# Designing a minibinder for UPF0102 protein CLV82_0359

The target is UPF0102 protein CLV82_0359 from Zeaxanthinibacter enoshimensis.

Target sequence: MRQQNREIGKRAEARAVTYLEKKGYTILETNNYYKRAEIDIIARKAGVLAVVEVKFRSSDYFRETVATVTSKKIKLMVMAADHYIQQNELDLETRFDIITYLEKSGKTEMQHLEDAFYHF

Starting binder: SREEKIKALEAIFEKKKDVLFKKQDKLLEEIIEEGSKEAKKANKKLQEAMKAGKKEYERKLEEV

Computed backbone of the complex, before any changes:
């Protein structure tokens, strides 16, 4: 089950990378890790650095309550994004996005939530 | 004292932050799990309120 979830997550991430590239983003890094924070995708387009979290859900299963710890994860993502910007000396405005894939009855619906959350 | 005014402003702002972030967590859950369009609209309004509140807090700190 953990290996299957990991493979499902990798496929969802690969789909998100393809989607972002088609939208004109340049993918800078996937699975960026800093301390205890992981960012699924770091991409850029013009003056924006998009820090993206990819979520996969299926309505055909009981889902686990993963999204309920978003404020803690958001704080970690902000720390990792700040470190990435400093490390690479980027002059970009950071935007935090969520891409979701919801599978129902063999169909998958994608949602790209630009500027999905704010932290200060 | 000036220090007391700064601490009072920080305490108020921290309390507001906690409330706002908890609302954001709940709205994000509704958007991600249910695809709620109402939660999407509410979340955008919440973010604008967060940004405005941060700017006002920073202004008040400078006035102290």
């Amino acid at each position: 089950m953990r290996q299957q979830n990991r493979e499902i997550g990798k496929r969802a991430e690969a789909r998100a990378v393809t989607y972002l590239e088609k939208k004109g983003y340049t993918i800078l890094e996937t699975n960026n890790y800093y301390k205890r924070a992981e960012i699924d995708i770091i991409a850029r387009k013009a003056g924006v650095l998009a820090v993206v979290e990819v979520k996969f859900r299926s309505s055909d299963y009981f889902r686990e309550t993963v999204a309920t710890v978003t404020s803690k994860k958001i704080k970690l993502m902000v720390m990792a994004a700040d470190h990435y910007i400093q490390q690479n000396e980027l002059d970009l405005e950071t935007r935090f996005d969520i891409i979701t894939y919801l599978e129902k009855s063999g169909k998958t619906e994608m949602q790209h939530l630009e500027d999905a959350f704010y932290h200060f | 004292s000036r220090e007391e005014k700064i601490k009072a402003l920080e305490a108020i702002f921290e309390k507001k932050k906690d409330v706002l972030f908890k609302k954001q967590d709940k709205l994000l859950e509704e958007i991600i799990e249910e695809g709620s369009k109402e939660a999407k609209k509410a979340n955008k309004k919440l973010q604008e309120a967060m940004k405005a509140g941060k700017k006002e807090y920073e202004r008040k700190l400078e006035e102290v």

All structures and binding effects here are computed, and none has been tested experimentally.

## 1. Binder position 31

Ile31, in the binder's first helix, rests against target Leu113. Is there any binding penalty from tryptophan in its place?

Prediction: None; it's a bonus. Trp31 keeps Leu113 and reaches target Ala116, probably because its broad ring covers more nonpolar surface. This mutant becomes the working design.

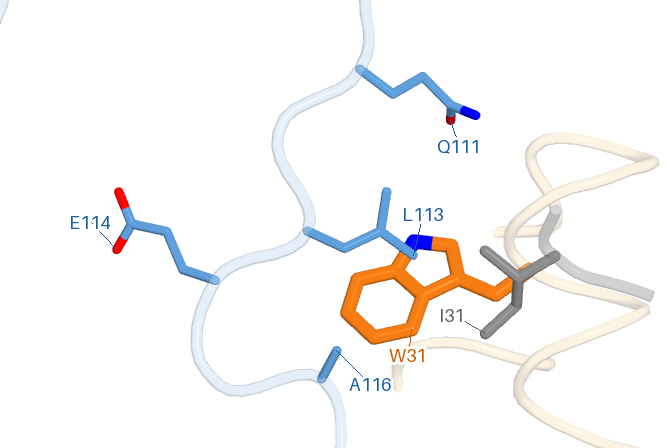
Tryptophan (orange) in place of Ile31 (gray), with target Gln111, Leu113, Glu114 and Ala116 (blue). Each close-up shows one of several predicted models, with close polar atoms joined by dashes; some don't hold up in repeat predictions, and the text doesn't count them.

## 2. Binder positions 28, 32 and 44

Leu28 touches target Ala116 and Phe117, and Ile32 touches target Ile98, Thr100 and Leu113. Lys44, in the second helix, pairs with target Asp115. Would glutamine, leucine and methionine, respectively, make binding worse or better?

Prediction: Much worse. No reliable complex emerges. Disturbed nonpolar packing and a lost salt bridge could both contribute.

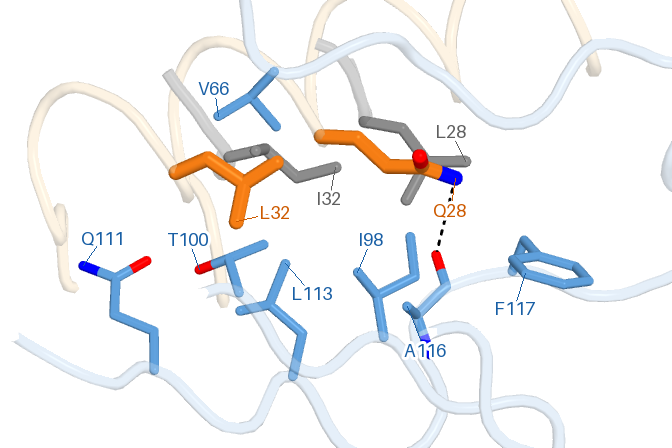
Leucine in place of Ile32 and glutamine in place of Leu28, with target Ile98, Thr100 and Phe117.

## 3. Binder position 25

Asp25 touches target Thr70 and hydrogen-bonds to the backbone and side chain of target Ser71. Does glutamate in its place tighten or loosen the complex?

Prediction: It loosens the complex greatly, leaving the binder's placement uncertain. The charge is unchanged, so the extra length may fit poorly in this version of the binder.

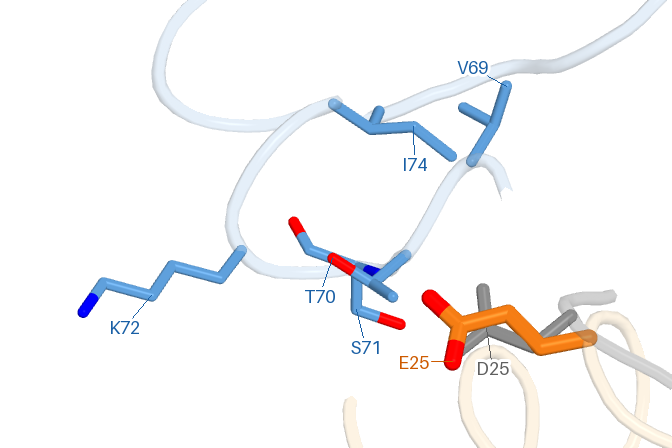
Glutamate in place of Asp25, overlaid on the earlier pose near target Thr70 and Ser71.

## 4. Binder positions 29, 32 and 47

Glu29 grazes target Thr68, Ile32 lies against target Ile98 and Thr100, and Gln47 hydrogen-bonds to the target backbone at Asp115 and Ala116. How do arginine, proline and serine, respectively, affect the bound state?

Prediction: It is strongly destabilised, with no dependable arrangement. Proline may distort the helix, and serine may be too short to bond as glutamine does.

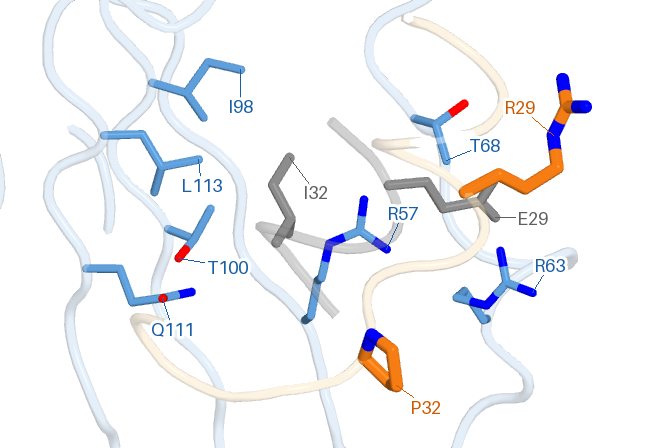
Arginine in place of Glu29 and proline in place of Ile32, overlaid on the earlier pose near target Thr68 and Thr100.

## 5. Binder position 47

Besides making those backbone bonds, Gln47 lies against target Phe117 and Tyr118. Gain, loss or no change from leucine in its place?

Prediction: Loss. Leu47 touches the same target residues but cannot hydrogen-bond through its side chain, which suggests that the amide matters here.

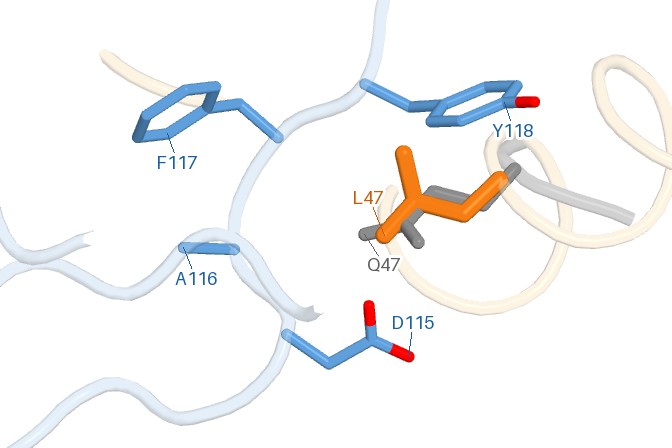
Leucine in place of Gln47, with target Asp115, Ala116, Phe117 and Tyr118.

## 6. Binder positions 21, 29 and 54

Phe21 meets target His119 and Phe120, Glu29 brushes target Thr68, and Lys54 lies along target Phe120. Any penalty from tryptophan, methionine and glutamine, respectively?

Prediction: Essentially none, and no bonus either. Trp21 adds target Ser71, Ile74 and Lys75, and Gln54 bonds to target Tyr118. Losses elsewhere, including binder Leu28's contact with target Phe117, may offset these. The working design stays.

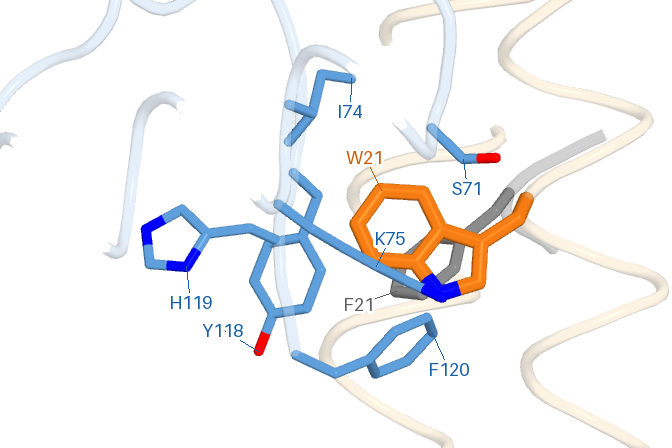
Tryptophan in place of Phe21, with target Ser71, Ile74, Lys75 and Phe120.

## 7. Binder positions 21, 29 and 32

Phe21 contacts target Phe120, Glu29 skims target Thr68, and Ile32 sits against target Ile98 and Leu113. Would proline, leucine and arginine, respectively, make binding worse or better?

Prediction: Much worse, with no convincing complex. A mid-helix proline and a charge facing nonpolar side chains are both plausible causes.

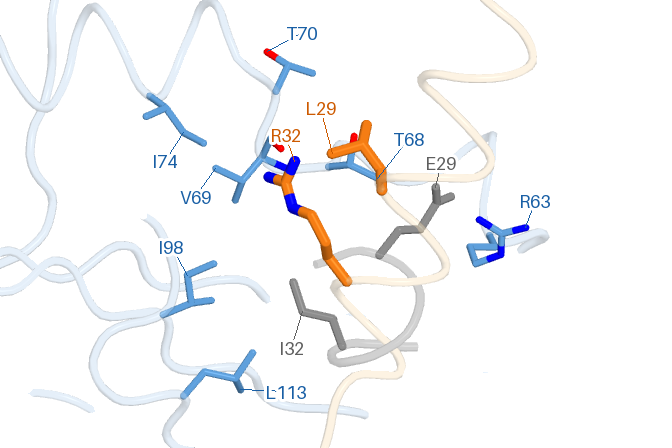
Arginine in place of Ile32 and leucine in place of Glu29, overlaid on the earlier pose near target Thr68 and Ile98.

## 8. Binder position 32

Ile32 touches target Ile98, Thr100 and Leu113, and its backbone bonds to target Gln111. Does valine in its place tighten or loosen the complex?

Prediction: It loosens the complex greatly. Val32 retains only Leu113. With these neighbours, the shorter side chain apparently cannot span the target's strands.

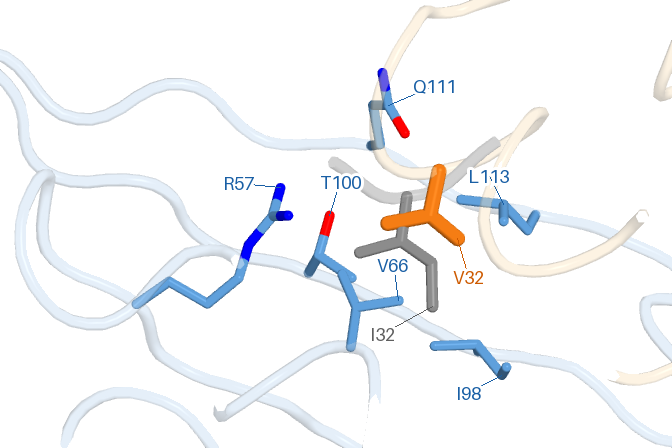
Valine in place of Ile32, with target Ile98, Thr100, Gln111 and Leu113.

## 9. Binder position 24

Gln24 leans on target Phe117 and hydrogen-bonds to the backbone of target Tyr118. What does methionine in its place do to the bound state?

Prediction: It is severely destabilised, and no clear binding mode remains. Methionine is similar in size, so the missing amide is the likely cause.

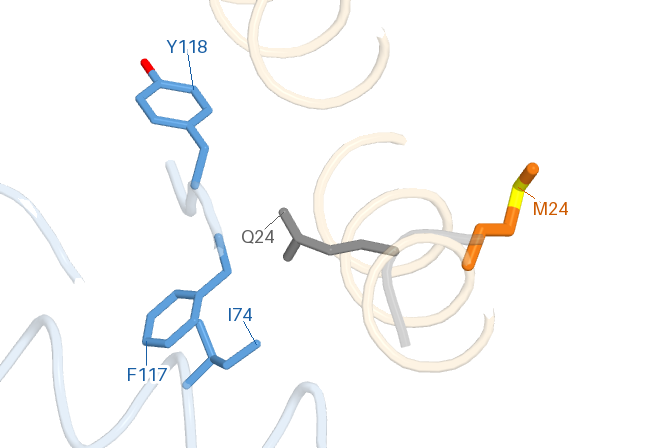
Methionine in place of Gln24, overlaid on the earlier pose near target Phe117 and Tyr118.

## 10. Binder positions 21, 28 and 54

Phe21 and Lys54 both touch target Phe120, while Leu28 meets target Ala116 and Phe117. Gain, loss or no change from methionine in place of Phe21, phenylalanine in place of Leu28 and glutamine in place of Lys54?

Prediction: Loss. Met21 keeps the old contacts, but Phe28 switches to target Ile98, Gln54 makes only glancing contact, and binder Asp25 loses its bond to the target's Ser71 backbone. The bulkier Phe28 may shift the helix.

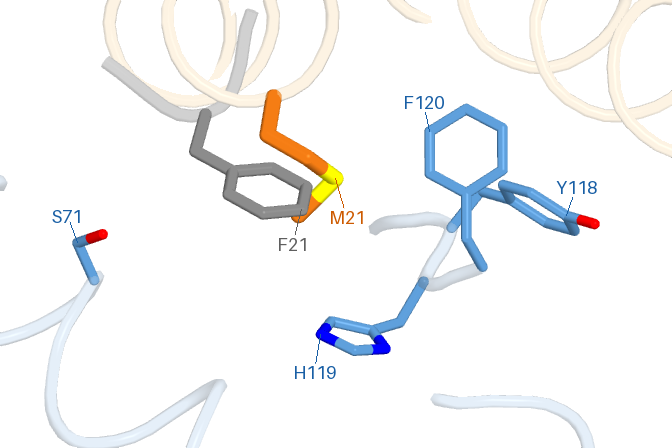
Methionine in place of Phe21, with target His119 and Phe120.

## 11. Binder position 51

Lys51 lies against target Tyr118. Any penalty from arginine in its place?

Prediction: Yes, a penalty. Arg51 still touches Tyr118, so its own contacts offer no explanation. Elsewhere, binder Lys44 loses its salt bridge to target Asp115, and binder Ile32 leaves target Thr100.

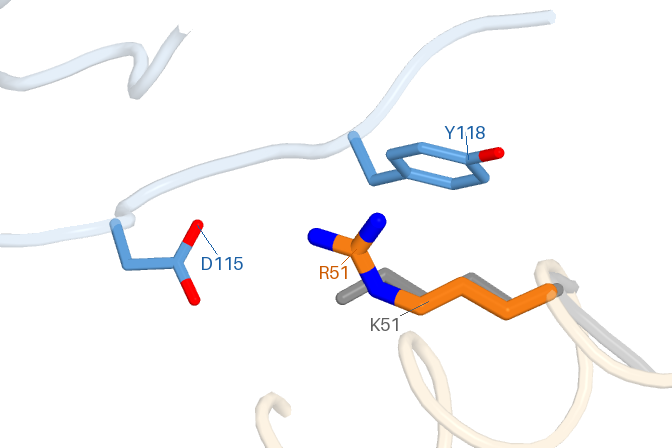
Arginine in place of Lys51, with target Asp115 and Tyr118.

## 12. Binder positions 24, 33 and 35

Gln24 bonds to the target's Tyr118 backbone, Glu33 forms a salt bridge with target Arg57, and Gly35, in the binder's loop, grazes target Gln111. Would valine, isoleucine and tyrosine, respectively, make binding worse or better?

Prediction: Much worse; the binder finds no dependable position. Two polar interactions become impossible, and tyrosine may strain a turn suited to glycine.

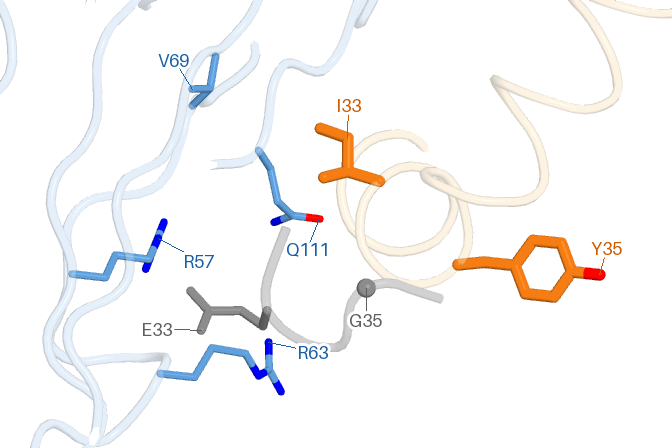
Tyrosine in place of Gly35 and isoleucine in place of Glu33, overlaid on the earlier pose near target Arg57 and Gln111.

## 13. Binder positions 25, 33 and 49

Asp25 bonds to target Ser71, Glu33 pairs with target Arg57, and Ala49 has no steady target contact. Do glutamate, asparagine and glutamate, respectively, tighten or loosen the complex?

Prediction: They tighten it. Glu25 keeps target Thr70 and the Ser71 backbone bond, Asn33 hydrogen-bonds to Arg57, and Glu49 stays off the interface. Glu25 alone fared badly, so its effect evidently depends on the accompanying replacements, though the contacts don't show how. This mutant becomes the working design.

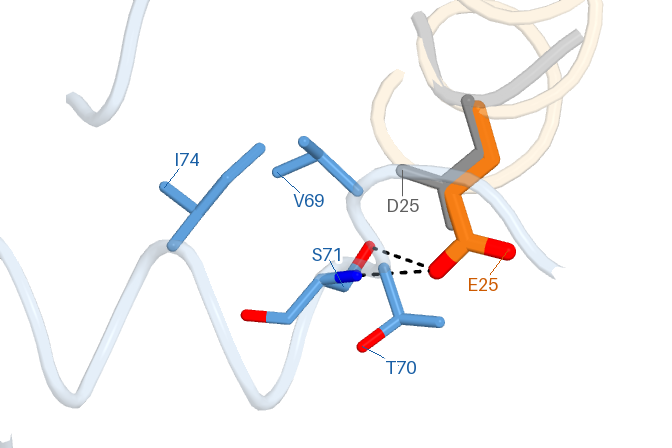
Glutamate in place of Asp25, with target Val69, Thr70, Ser71 and Ile74.

## 14. Binder positions 32, 40 and 60

Ile32 now touches target Thr100 and bonds through its backbone to target Gln111. Lys40 and Lys60 make no lasting target contact. How do valine, valine and glutamine, respectively, affect the bound state?

Prediction: It is essentially unaltered. Val32 only brushes Thr100, while Val40 and Gln60 stay clear. Valine may cost less than before because Ile32 was already contributing less packing. The working design stays.

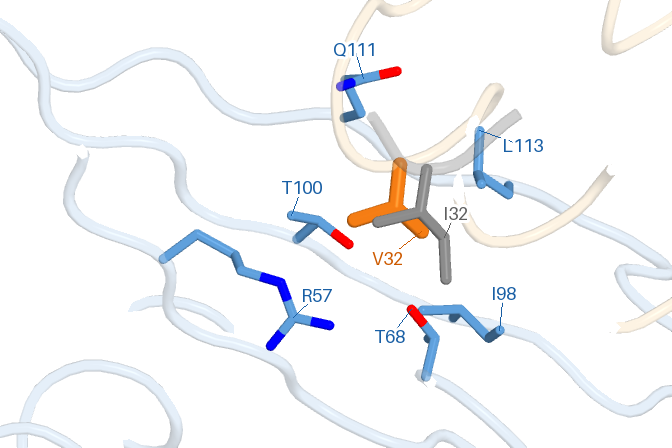
Valine in place of Ile32, with target Arg57, Thr100 and Gln111.

## 15. Binder positions 31, 43 and 51

Trp31 covers target Leu113 and Ala116, Asn43 bonds to the target's Ala116 backbone, and Lys51 touches target Tyr118. Gain, loss or no change from phenylalanine, arginine and isoleucine, respectively?

Prediction: Loss. Phe31 trades Ala116 for target Thr100 and Gln111, Arg43 bonds to the target's Asp115 backbone instead, and Ile51 keeps Tyr118. Binder Leu28 and Ile32 lose contacts, suggesting a less favorable fit, though no single replacement can be blamed.

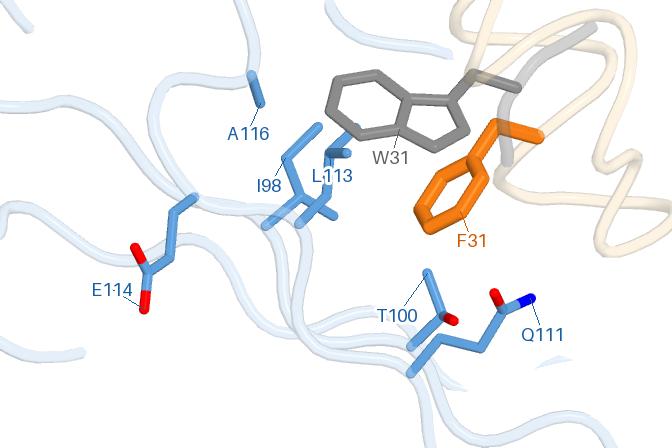
Phenylalanine in place of Trp31, with target Thr100, Gln111, Leu113 and Ala116.

## 16. Binder positions 21, 32 and 40

Phe21 meets target His119 and Phe120, Ile32 meets target Thr100, and Lys40 has no steady target partner. Any penalty from valine in place of all three?

Prediction: None; it's a bonus. On the target, Val21 touches Ser71 and Phe120, Val32 touches Thr100 and bonds through its backbone to Arg57, and Val40 reaches Leu113. Binder Trp31 leaves target Ala116 but gains Ile98, Thr100 and a hydrogen bond to Gln111. Together, the smaller side chains may let its ring settle against the strands. This mutant becomes the working design.

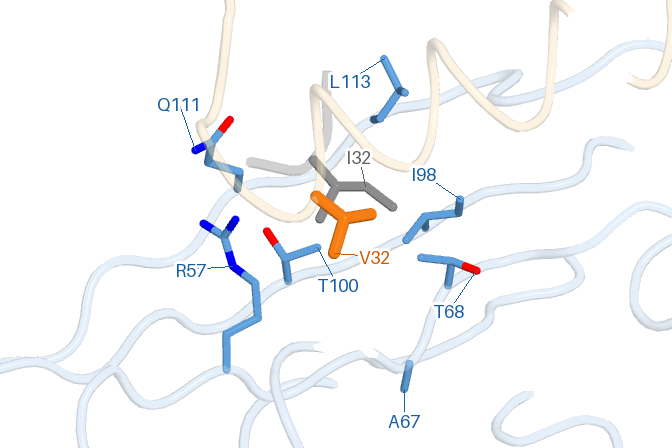
Valine in place of Ile32, with target Arg57, Ile98, Thr100 and Gln111.

## 17. Binder positions 22, 25 and 54

Lys22 has no steady target contact, Glu25 hydrogen-bonds to target Ser71, and Lys54 lies along target Phe120. Would tyrosine, arginine and arginine, respectively, make binding worse or better?

Prediction: Much worse. Tyr22 stays clear and Arg54 keeps Phe120, while Arg25 touches target Val69 and Thr70 without bonding to Ser71. Losing the carboxylate, a good hydrogen-bond acceptor, is the likeliest cause, although it is not tested alone.

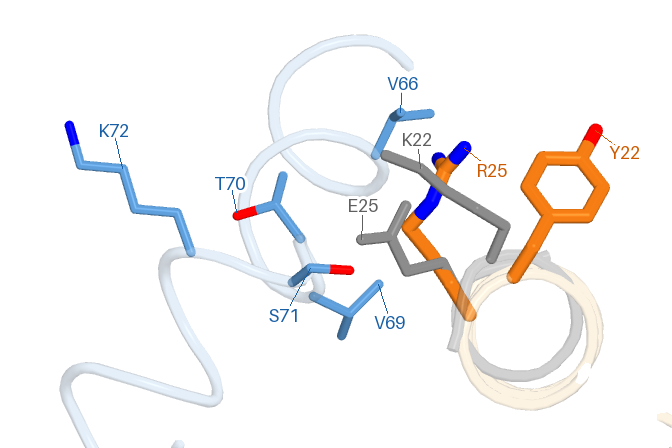
Arginine in place of Glu25 and tyrosine in place of Lys22, with target Val69, Thr70 and Ser71.

## What this target wants from a binder

Mutant 16 is the best overall, predicted to bind far better than the start. It carries Val21, Glu25, Trp31, Val32, Asn33, Val40 and Glu49.

Final binder: SREEKIKALEAIFEKKKDVLVKKQEKLLEEWVNEGSKEAVKANKKLQEEMKAGKKEYERKLEEV

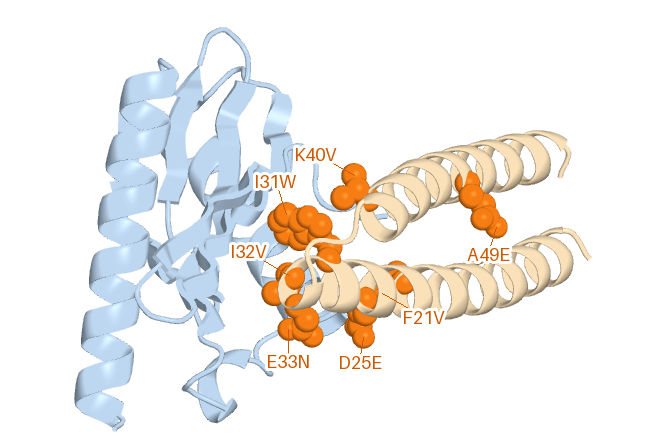
The final complex, with the target pale blue, the binder pale orange and changed side chains as orange spheres.

The predictions favor nonpolar packing held in place by hydrogen bonds. Binder Trp31 covers target Ile98, Thr100 and Leu113, supported by compact nonpolar residues at binder positions 28, 32 and 40. Binder Phe13, Lys17, Val21, Met50 and Lys54 surround target Phe120, and binder Lys51 is preferred over arginine beside target Tyr118.

They also favor glutamines at binder positions 24 and 47, which bond to the backbone of the target's terminal loop, and an acidic residue at 25 facing target Ser71. Binder Asn43 and Lys44 add further bonds to that loop.

The modelled results argue against making either glutamine nonpolar and, less directly, against helix prolines or arginine at binder positions 25 and 32. Even conservative replacements need checking in context: Glu25 and Val32 each sharply weaken predicted binding alone, yet both belong to the best design.